The target was UDP-N-acetylglucosamine kinase from Actinomycetes.

Target sequence: MIDPVEVERYRLSEAENQRIFRERIVPDLLEGRTPQETPTVVFLVGQPGAGKSKVTEMVATALNRHGGFADIDSDLYKPYHPTYDALMAQDDTLMAAYTRADGRAWMAQAEEYVRSYGLHAIIQETSQNAQAVEDKMRAYRQSGARIEGLFMGVPKALSDQGIVNRYFEQLADRG

Starting minibinder sequence: MKYRLSENFYLEVDEDGNVFFKIDEDPDESLYLPVTEEKFKEEEGIKVVEADGVTFRLFPENYDL

Folding the sequences together gives this model.
Amino acid sequence: MIDPVEVERYRLSEAENQRIFRERIVPDLLEGRTPQETPTVVFLVGQPGAGKSKVTEMVATALNRHGGFADIDSDLYKPYHPTYDALMAQDDTLMAAYTRADGRAWMAQAEEYVRSYGLHAIIQETSQNAQAVEDKMRAYRQSGARIEGLFMGVPKALSDQGIVNRYFEQLADRG
Amino acid sequence: MKYRLSENFYLEVDEDGNVFFKIDEDPDESLYLPVTEEKFKEEEGIKVVEADGVTFRLFPENYDL
Repeated sequence: MIDPVEVERYRLSEAENQRIFRERIVPDLLEGRTPQETPTVVFLVGQPGAGKSKVTEMVATALNRHGGFADIDSDLYKPYHPTYDALMAQDDTLMAAYTRADGRAWMAQAEEYVRSYGLHAIIQETSQNAQAVEDKMRAYRQSGARIEGLFMGVPKALSDQGIVNRYFEQLADRG
Repeated sequence: MKYRLSENFYLEVDEDGNVFFKIDEDPDESLYLPVTEEKFKEEEGIKVVEADGVTFRLFPENYDL
């Protein structure tokens, strides 16, 4: 069904991927937030729902009082792919497959931007891999951020791997 | 009564059992959750708060475990 040769046809060159990030994604989604000495990075872990939206809005309002925040959500970056609209009109499954590599590159660039400038951030975490989530949290912590985890409807895989309990153990150790 | 969710976020339960999501840094702000403390569930010794499609798992009453 998904043809690897066809997927590669839609992959942007590294230069074009970086140009779109610099010239469109940064100005639209990342610029204008105030660098922080100790950024707060909030991981929202869990499934979509009306209550999650309300909690997210309250957290966003609080961060906006303190210099703004970067919204780190992969769904925000995919529309910047030049063929996104055409692929969405054809098949959502093809859109995801054909934009995945560039979307991941933009996500990595956005997260590095956040760490480099010391911005508050809200991370929409959808991974079911507890180690990947912990590694990402550690990268932000090592860049000087304070990590806040909000576990709202934690997927079974994350619950079975004990990530919520390990998060609280780490907070208790830091005092 | 408070149930710690993170370093800065917690649930506060008032005298009537109403539950609010709150932020330490903005204590005058609160978000009412349409659930009462009496309706909390328990899964494997952990309290579970469900409201409006949100589920919080509350590790033992305080953060120190």

All structures and effects on binding described here were computed rather than measured, and are best read as plausible estimates.

Relative to the starting design, which served as the first template, F21→L was predicted to weaken the interaction. F21, on the binder's third strand, had rested against a hydrophobic patch formed by target V55, M58, V59 and L150. With leucine, the binder could not be placed reliably, suggesting that hydrophobicity alone did not substitute for the phenyl ring.

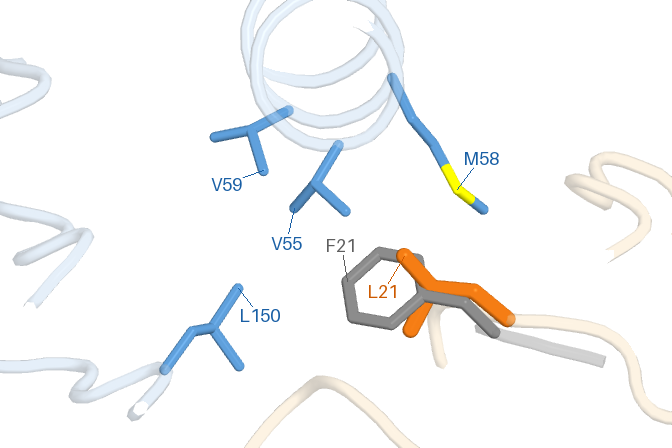
F21→L beside target V55, M58, V59 and L150, with the old side chain in gray, the new one in orange and target residues in blue. Each close-up shows one of several predicted models, with close polar atoms joined by dashes; the text counts only contacts that most of the models share.

For L31→F, the predicted direction of binding was downward. This loop leucine had lain against the target's helical residues K54, V55 and M58, whereas the variant had no dependable binding mode. A larger, more rigid ring may have fitted the helix surface poorly.

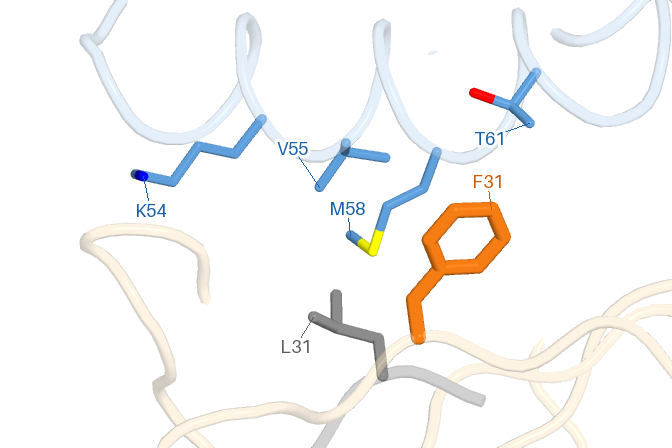
L31→F with target K54, V55, M58 and T61.

The binder bearing F56→M was predicted to perform like the template, which was retained. F56, on the sixth strand, had touched target V55 and M152, but methionine made no lasting contact and the binder shifted. Binder D52 exchanged its salt bridge to target K54 for contact with S53 and hydrogen bonds to the backbone of K54 and V55, while binder F21 and V54 lost target L150 and G51, respectively. These gains and losses may have offset one another.

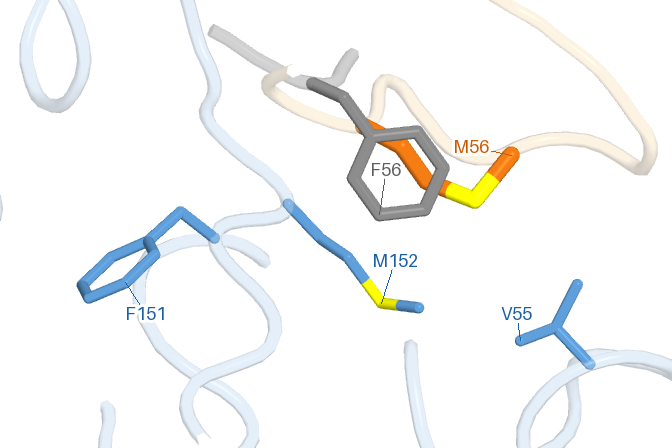
F56→M near target V55, F151 and M152.

The modelled effect of R57→F was to weaken binding. The arginine, also on the sixth strand, had only grazed target F151, yet its replacement left the binder's position uncertain. So marginal a contact did not explain the result.

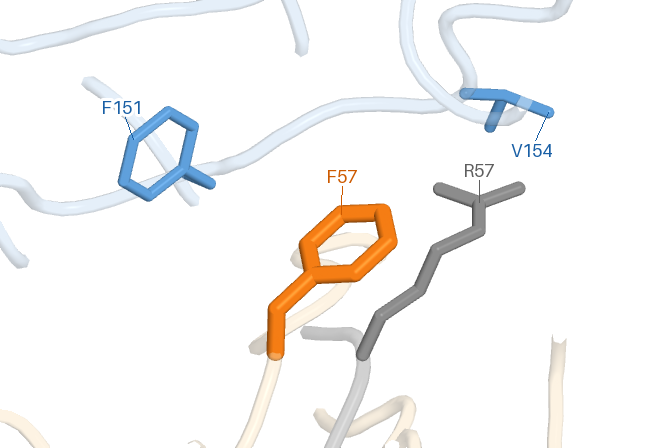
R57→F alongside target F151 and V154.

With F9→W, the binder was predicted to grip the target less well. F9, on the second strand, had been seated among target V42, V59, E148 and L150, and no credible arrangement emerged with tryptophan. The site seemed to depend on a close fit, which the larger indole may have spoiled.

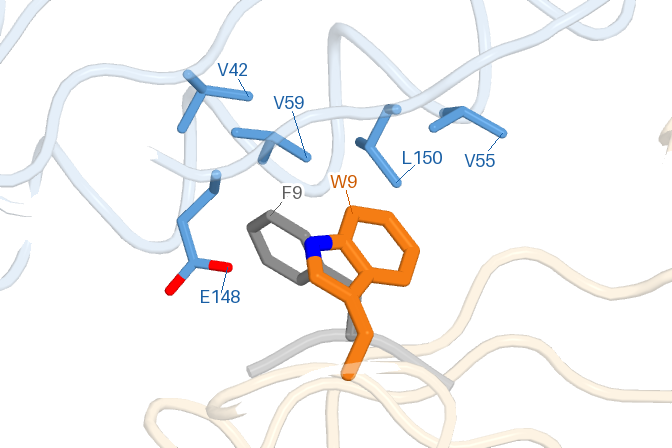
F9→W, laid onto the template's pose, among target V42, V55, V59, E148 and L150.

When E25→G was introduced, the predicted strength of the complex was essentially unchanged, and the template was kept. The loop glutamate had formed a salt bridge with target R146, and glycine offered no contact in its place. The ion pair apparently contributed little, as is common where water competes for the charges.

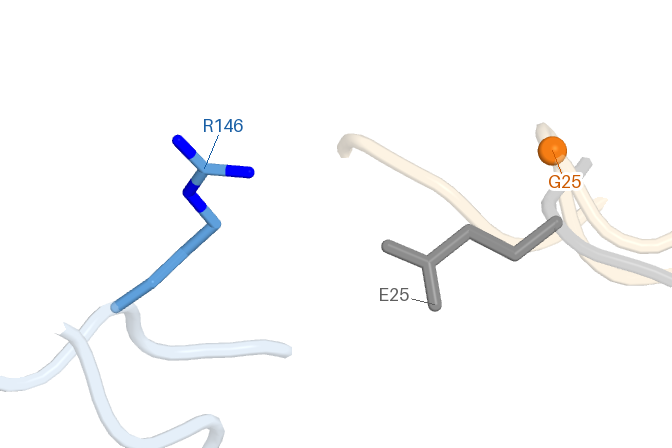
E25→G opposite target R146.

Compared with the template, R4→F made the predicted interaction neither stronger nor weaker, and was not adopted. Neither side chain at this first-strand position engaged the target consistently, so the ring presumably had nothing to bury itself against. Elsewhere, binder E44 came near the like-charged target D160 without evident cost.

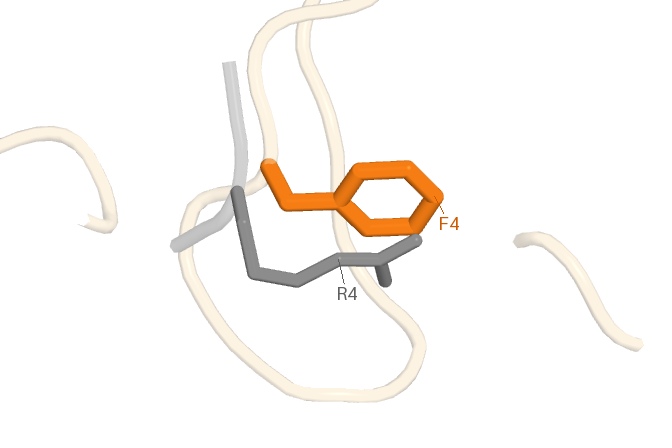
R4→F, with no target residue close enough to be drawn.

Predicted binding declined with F9→N. The phenylalanine's contacts with target V42, V59, E148 and L150 gave way to an ill-defined complex. A small polar amide was probably unable to cover this largely nonpolar site, which had now tolerated neither a larger nor a smaller residue.

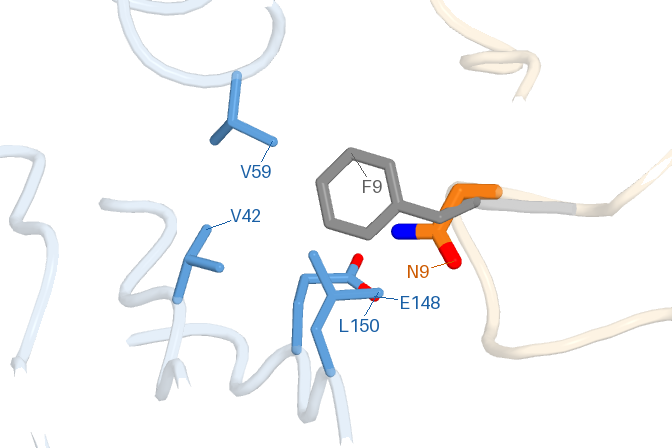
F9→N, laid onto the template's pose, with target V42, V59, E148 and L150.

The binder bearing S30→L was predicted to underperform the template. The loop serine had merely brushed target M58, and with leucine the binder found no settled placement. The contacts offered little explanation, although added bulk might have disturbed the loop carrying the neighbouring L31.

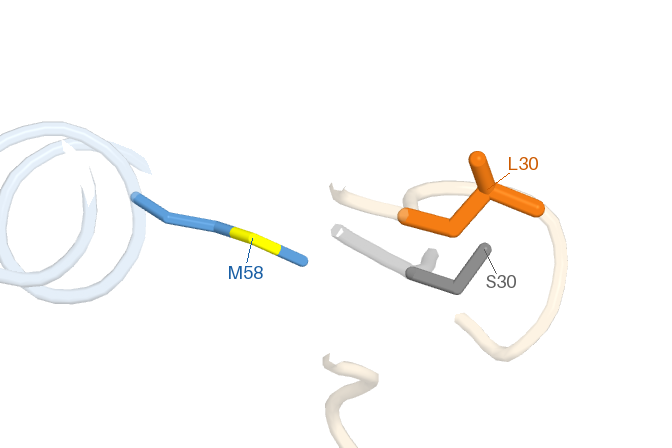
S30→L next to target M58.

The modelled effect of E7→P was to strengthen binding greatly, and this variant became the template. In the turn between the first two strands, E7 had made a backbone hydrogen bond to target E148 and a salt bridge with R174, but had also placed its negative charge near that of E148. Proline gave up these polar interactions and lay against E148 and L171. Elsewhere, binder D52 gained contact with target G51, and binder N8 ceased to pack against E148. Relief of charge repulsion, new nonpolar contact and a stiffer turn could each have contributed.

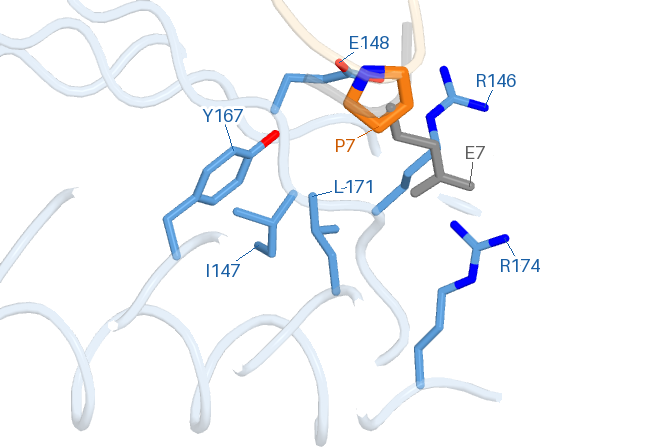
E7→P among target R146, I147, E148, Y167, L171 and R174.

With N8→H, the binder was expected to hold the target far less well than the new template did. N8, on the second strand, had made a backbone hydrogen bond to target E148, whereas histidine lay against T40 and H66. Binder I23 gained target A62, but P7 lost L171, E25 lost its salt bridge to R146, and D26 lost a hydrogen bond to H66. The bulkier ring appeared to have unsettled both the improved turn and a nearby loop.

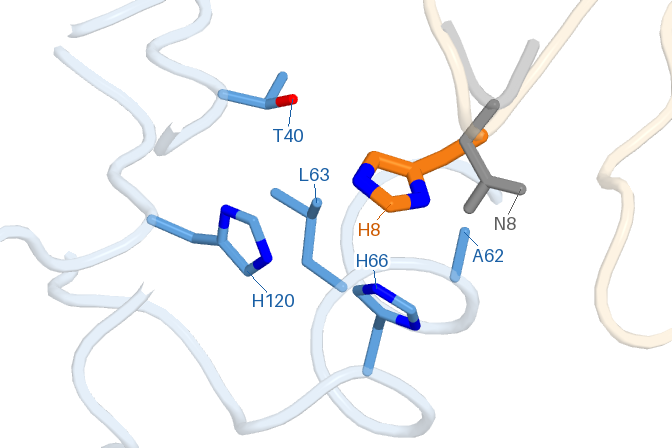
N8→H, with the old binder laid onto the new pose, near target T40, A62, L63, H66 and H120.

When K22→E was introduced, the complex was predicted to be weaker. Both lysine and glutamate at this third-strand position only skimmed target M58. Binder N8, I23 and D52 gained interactions with target E148, V59 and the K54 backbone, respectively, while F21 lost L150, D26 its hydrogen bond to H66, and D52 its contact with G51. Any cost of the charge reversal was therefore probably indirect.

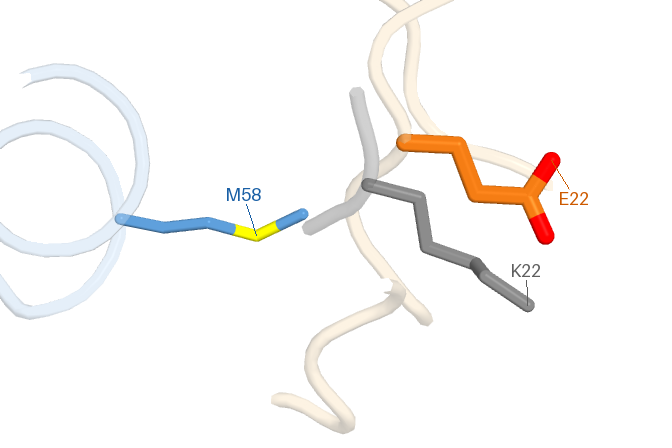
K22→E beside target M58.

Relative to the template, R57→Y strengthened the predicted interaction, and it was carried forward with P7. In this template, R57 had made a backbone-to-backbone hydrogen bond with target F151 and rested against F151 and V164. Tyrosine preserved these interactions and also reached V154. Binder L65 gained target L171, while binder Y63 lost F168. The ring plausibly covered this nonpolar surface better, but aromaticity alone could not account for the gain, since phenylalanine had fared worse. That change had preceded E7→P, so either the hydroxyl or the altered template could have made the difference.

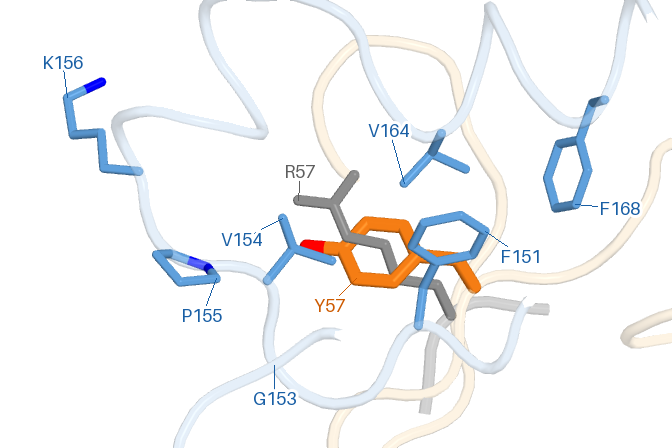
R57→Y with target F151, V154 and V164 among the surrounding residues.

For D52→N, predicted binding fell steeply. The loop aspartate had formed a salt bridge with target K54, while the similarly sized but neutral asparagine made only glancing contact with G51. Binder L65 also lost target L171. The negative charge thus seemed important here, in contrast to that of E25.

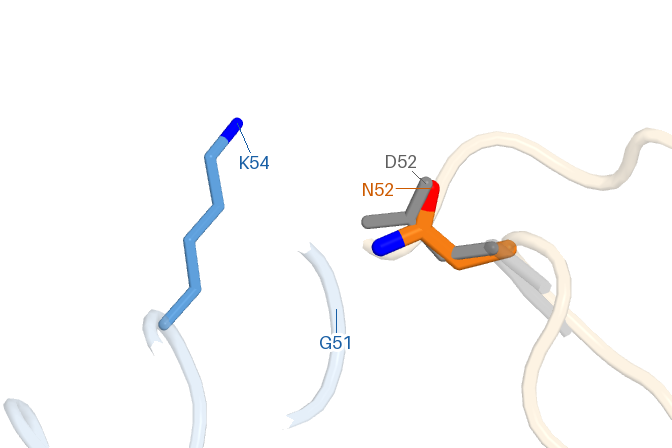
D52→N near target G51 and K54.

The binder bearing F21→I was predicted to fall far short of the template. Phenylalanine had again spanned target V55, M58, V59 and L150, and isoleucine, like leucine before it, yielded no trustworthy pose. Although β-branched residues suit strands, this one presumably lacked the reach and flat face that the patch required.

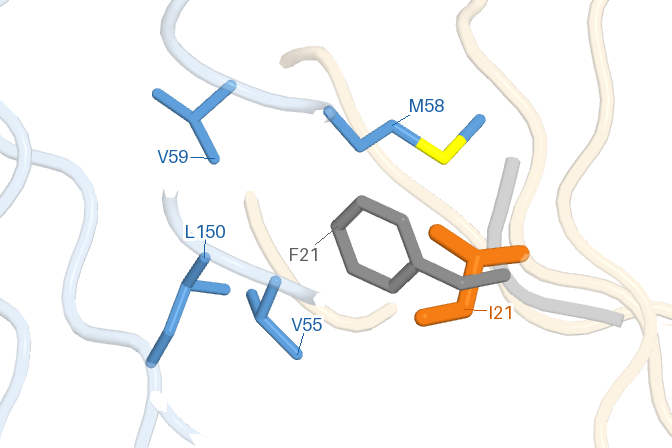
F21→I against target V55, M58, V59 and L150.

The modelled effect of I23→L was to weaken binding markedly. On the third strand, isoleucine had leaned on target M58, whereas leucine met A62 instead. Binder D26 lost its hydrogen bond to target H66, and binder L65 lost L171. Because these side chains are isomers, the result pointed to shape, with the branch position perhaps determining how the strand sat against the helix.

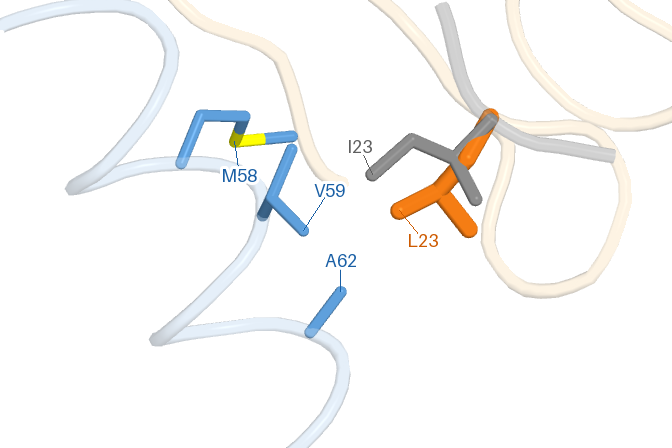
I23→L with target M58, V59 and A62.

With E29→L, the binder was predicted to grip the target better, and the change joined P7 and Y57 in the template. The loop glutamate, paired with target R65 in the starting design, had by now only faint contact with M58 and R65. Leucine settled against M58, A62 and R65. Binder D26 also gained target A62, and binder D28 formed a salt bridge with R65. The loop thus appeared to cover more nonpolar helix surface while a neighbouring acid engaged the arginine.

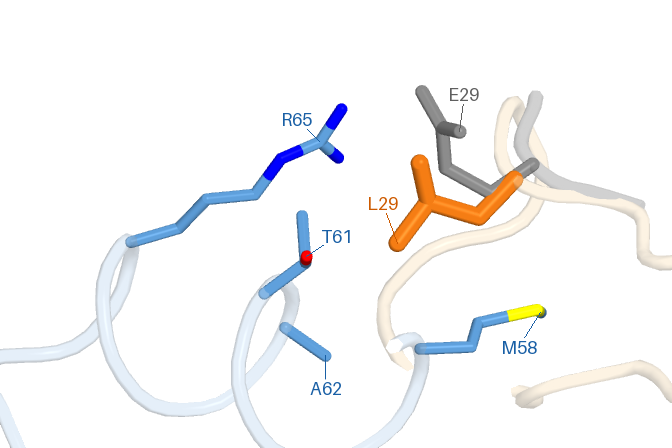
E29→L beside target M58, T61, A62 and R65.

When F21→W was introduced, the predicted complex was much weaker. The phenylalanine's seat on target V55, M58, V59 and L150 was replaced by no well-defined arrangement. Since a larger aromatic residue and smaller aliphatic ones had all fared worse, the site seemed to select for the particular size and shape of phenylalanine.

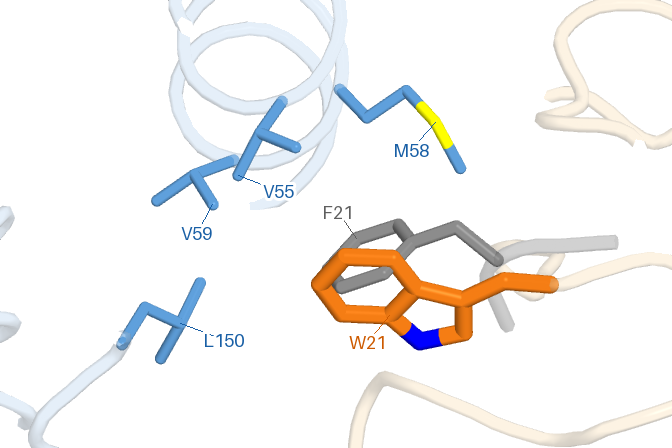
F21→W at target V55, M58, V59 and L150.

Compared with the template, F9→T made the predicted interaction far weaker. Where phenylalanine had fitted among target V42, V59, E148 and L150, threonine left the binder without a reliable position. Together with the tryptophan and asparagine variants, this suggested another site closely matched to a phenyl ring.

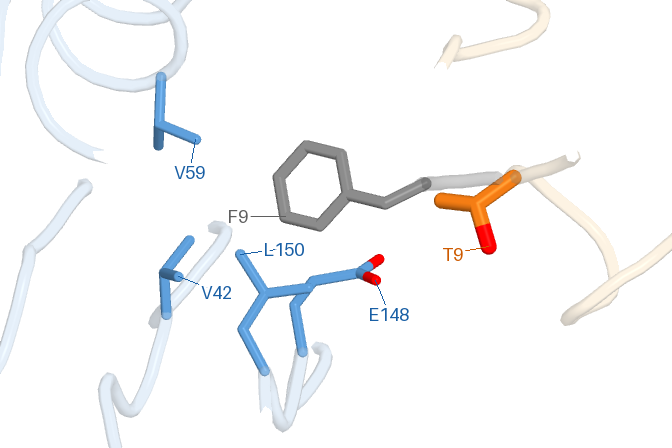
F9→T, laid onto the template's pose, among target V42, V59, E148 and L150.

The best design overall carried E7→P/E29→L/R57→Y. It was predicted to bind far better than the starting design, and its interface was modelled with confidence.

Final sequence: MKYRLSPNFYLEVDEDGNVFFKIDEDPDLSLYLPVTEEKFKEEEGIKVVEADGVTFYLFPENYDL

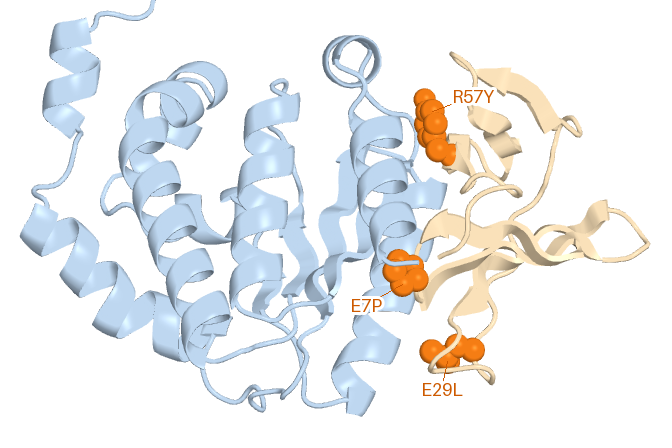
The final complex, with the target in pale blue, the binder in pale orange and the side chains that differ from the start as orange spheres.

Taken together, the predictions favored a closely fitted hydrophobic centre, with binder F9 and F21 covering target V42, V55, M58, V59 and L150, and binder I23 and L31 lying along the helix around M58. Phenylalanine was preferred at 9 and 21, isoleucine at 23 and leucine at 31, and even conservative replacements were disfavored. Position 56 was more forgiving, accepting methionine with a shift in pose.

The predicted gains lay around this centre, where charged binder residues gave way to uncharged ones that added nonpolar contact: proline at 7 against target E148 and L171, leucine at 29 against M58, A62 and R65, and tyrosine at 57 against F151, V154 and V164. Among polar residues, the predictions favored keeping binder N8 at target E148 and a negative charge at binder position 52 opposite target K54, whereas the E25 salt bridge appeared dispensable. They argued against an acid at binder position 7 or 22 and against added bulk at 8 or 30, and showed no benefit from a hydrophobic residue at 4, which did not engage the target.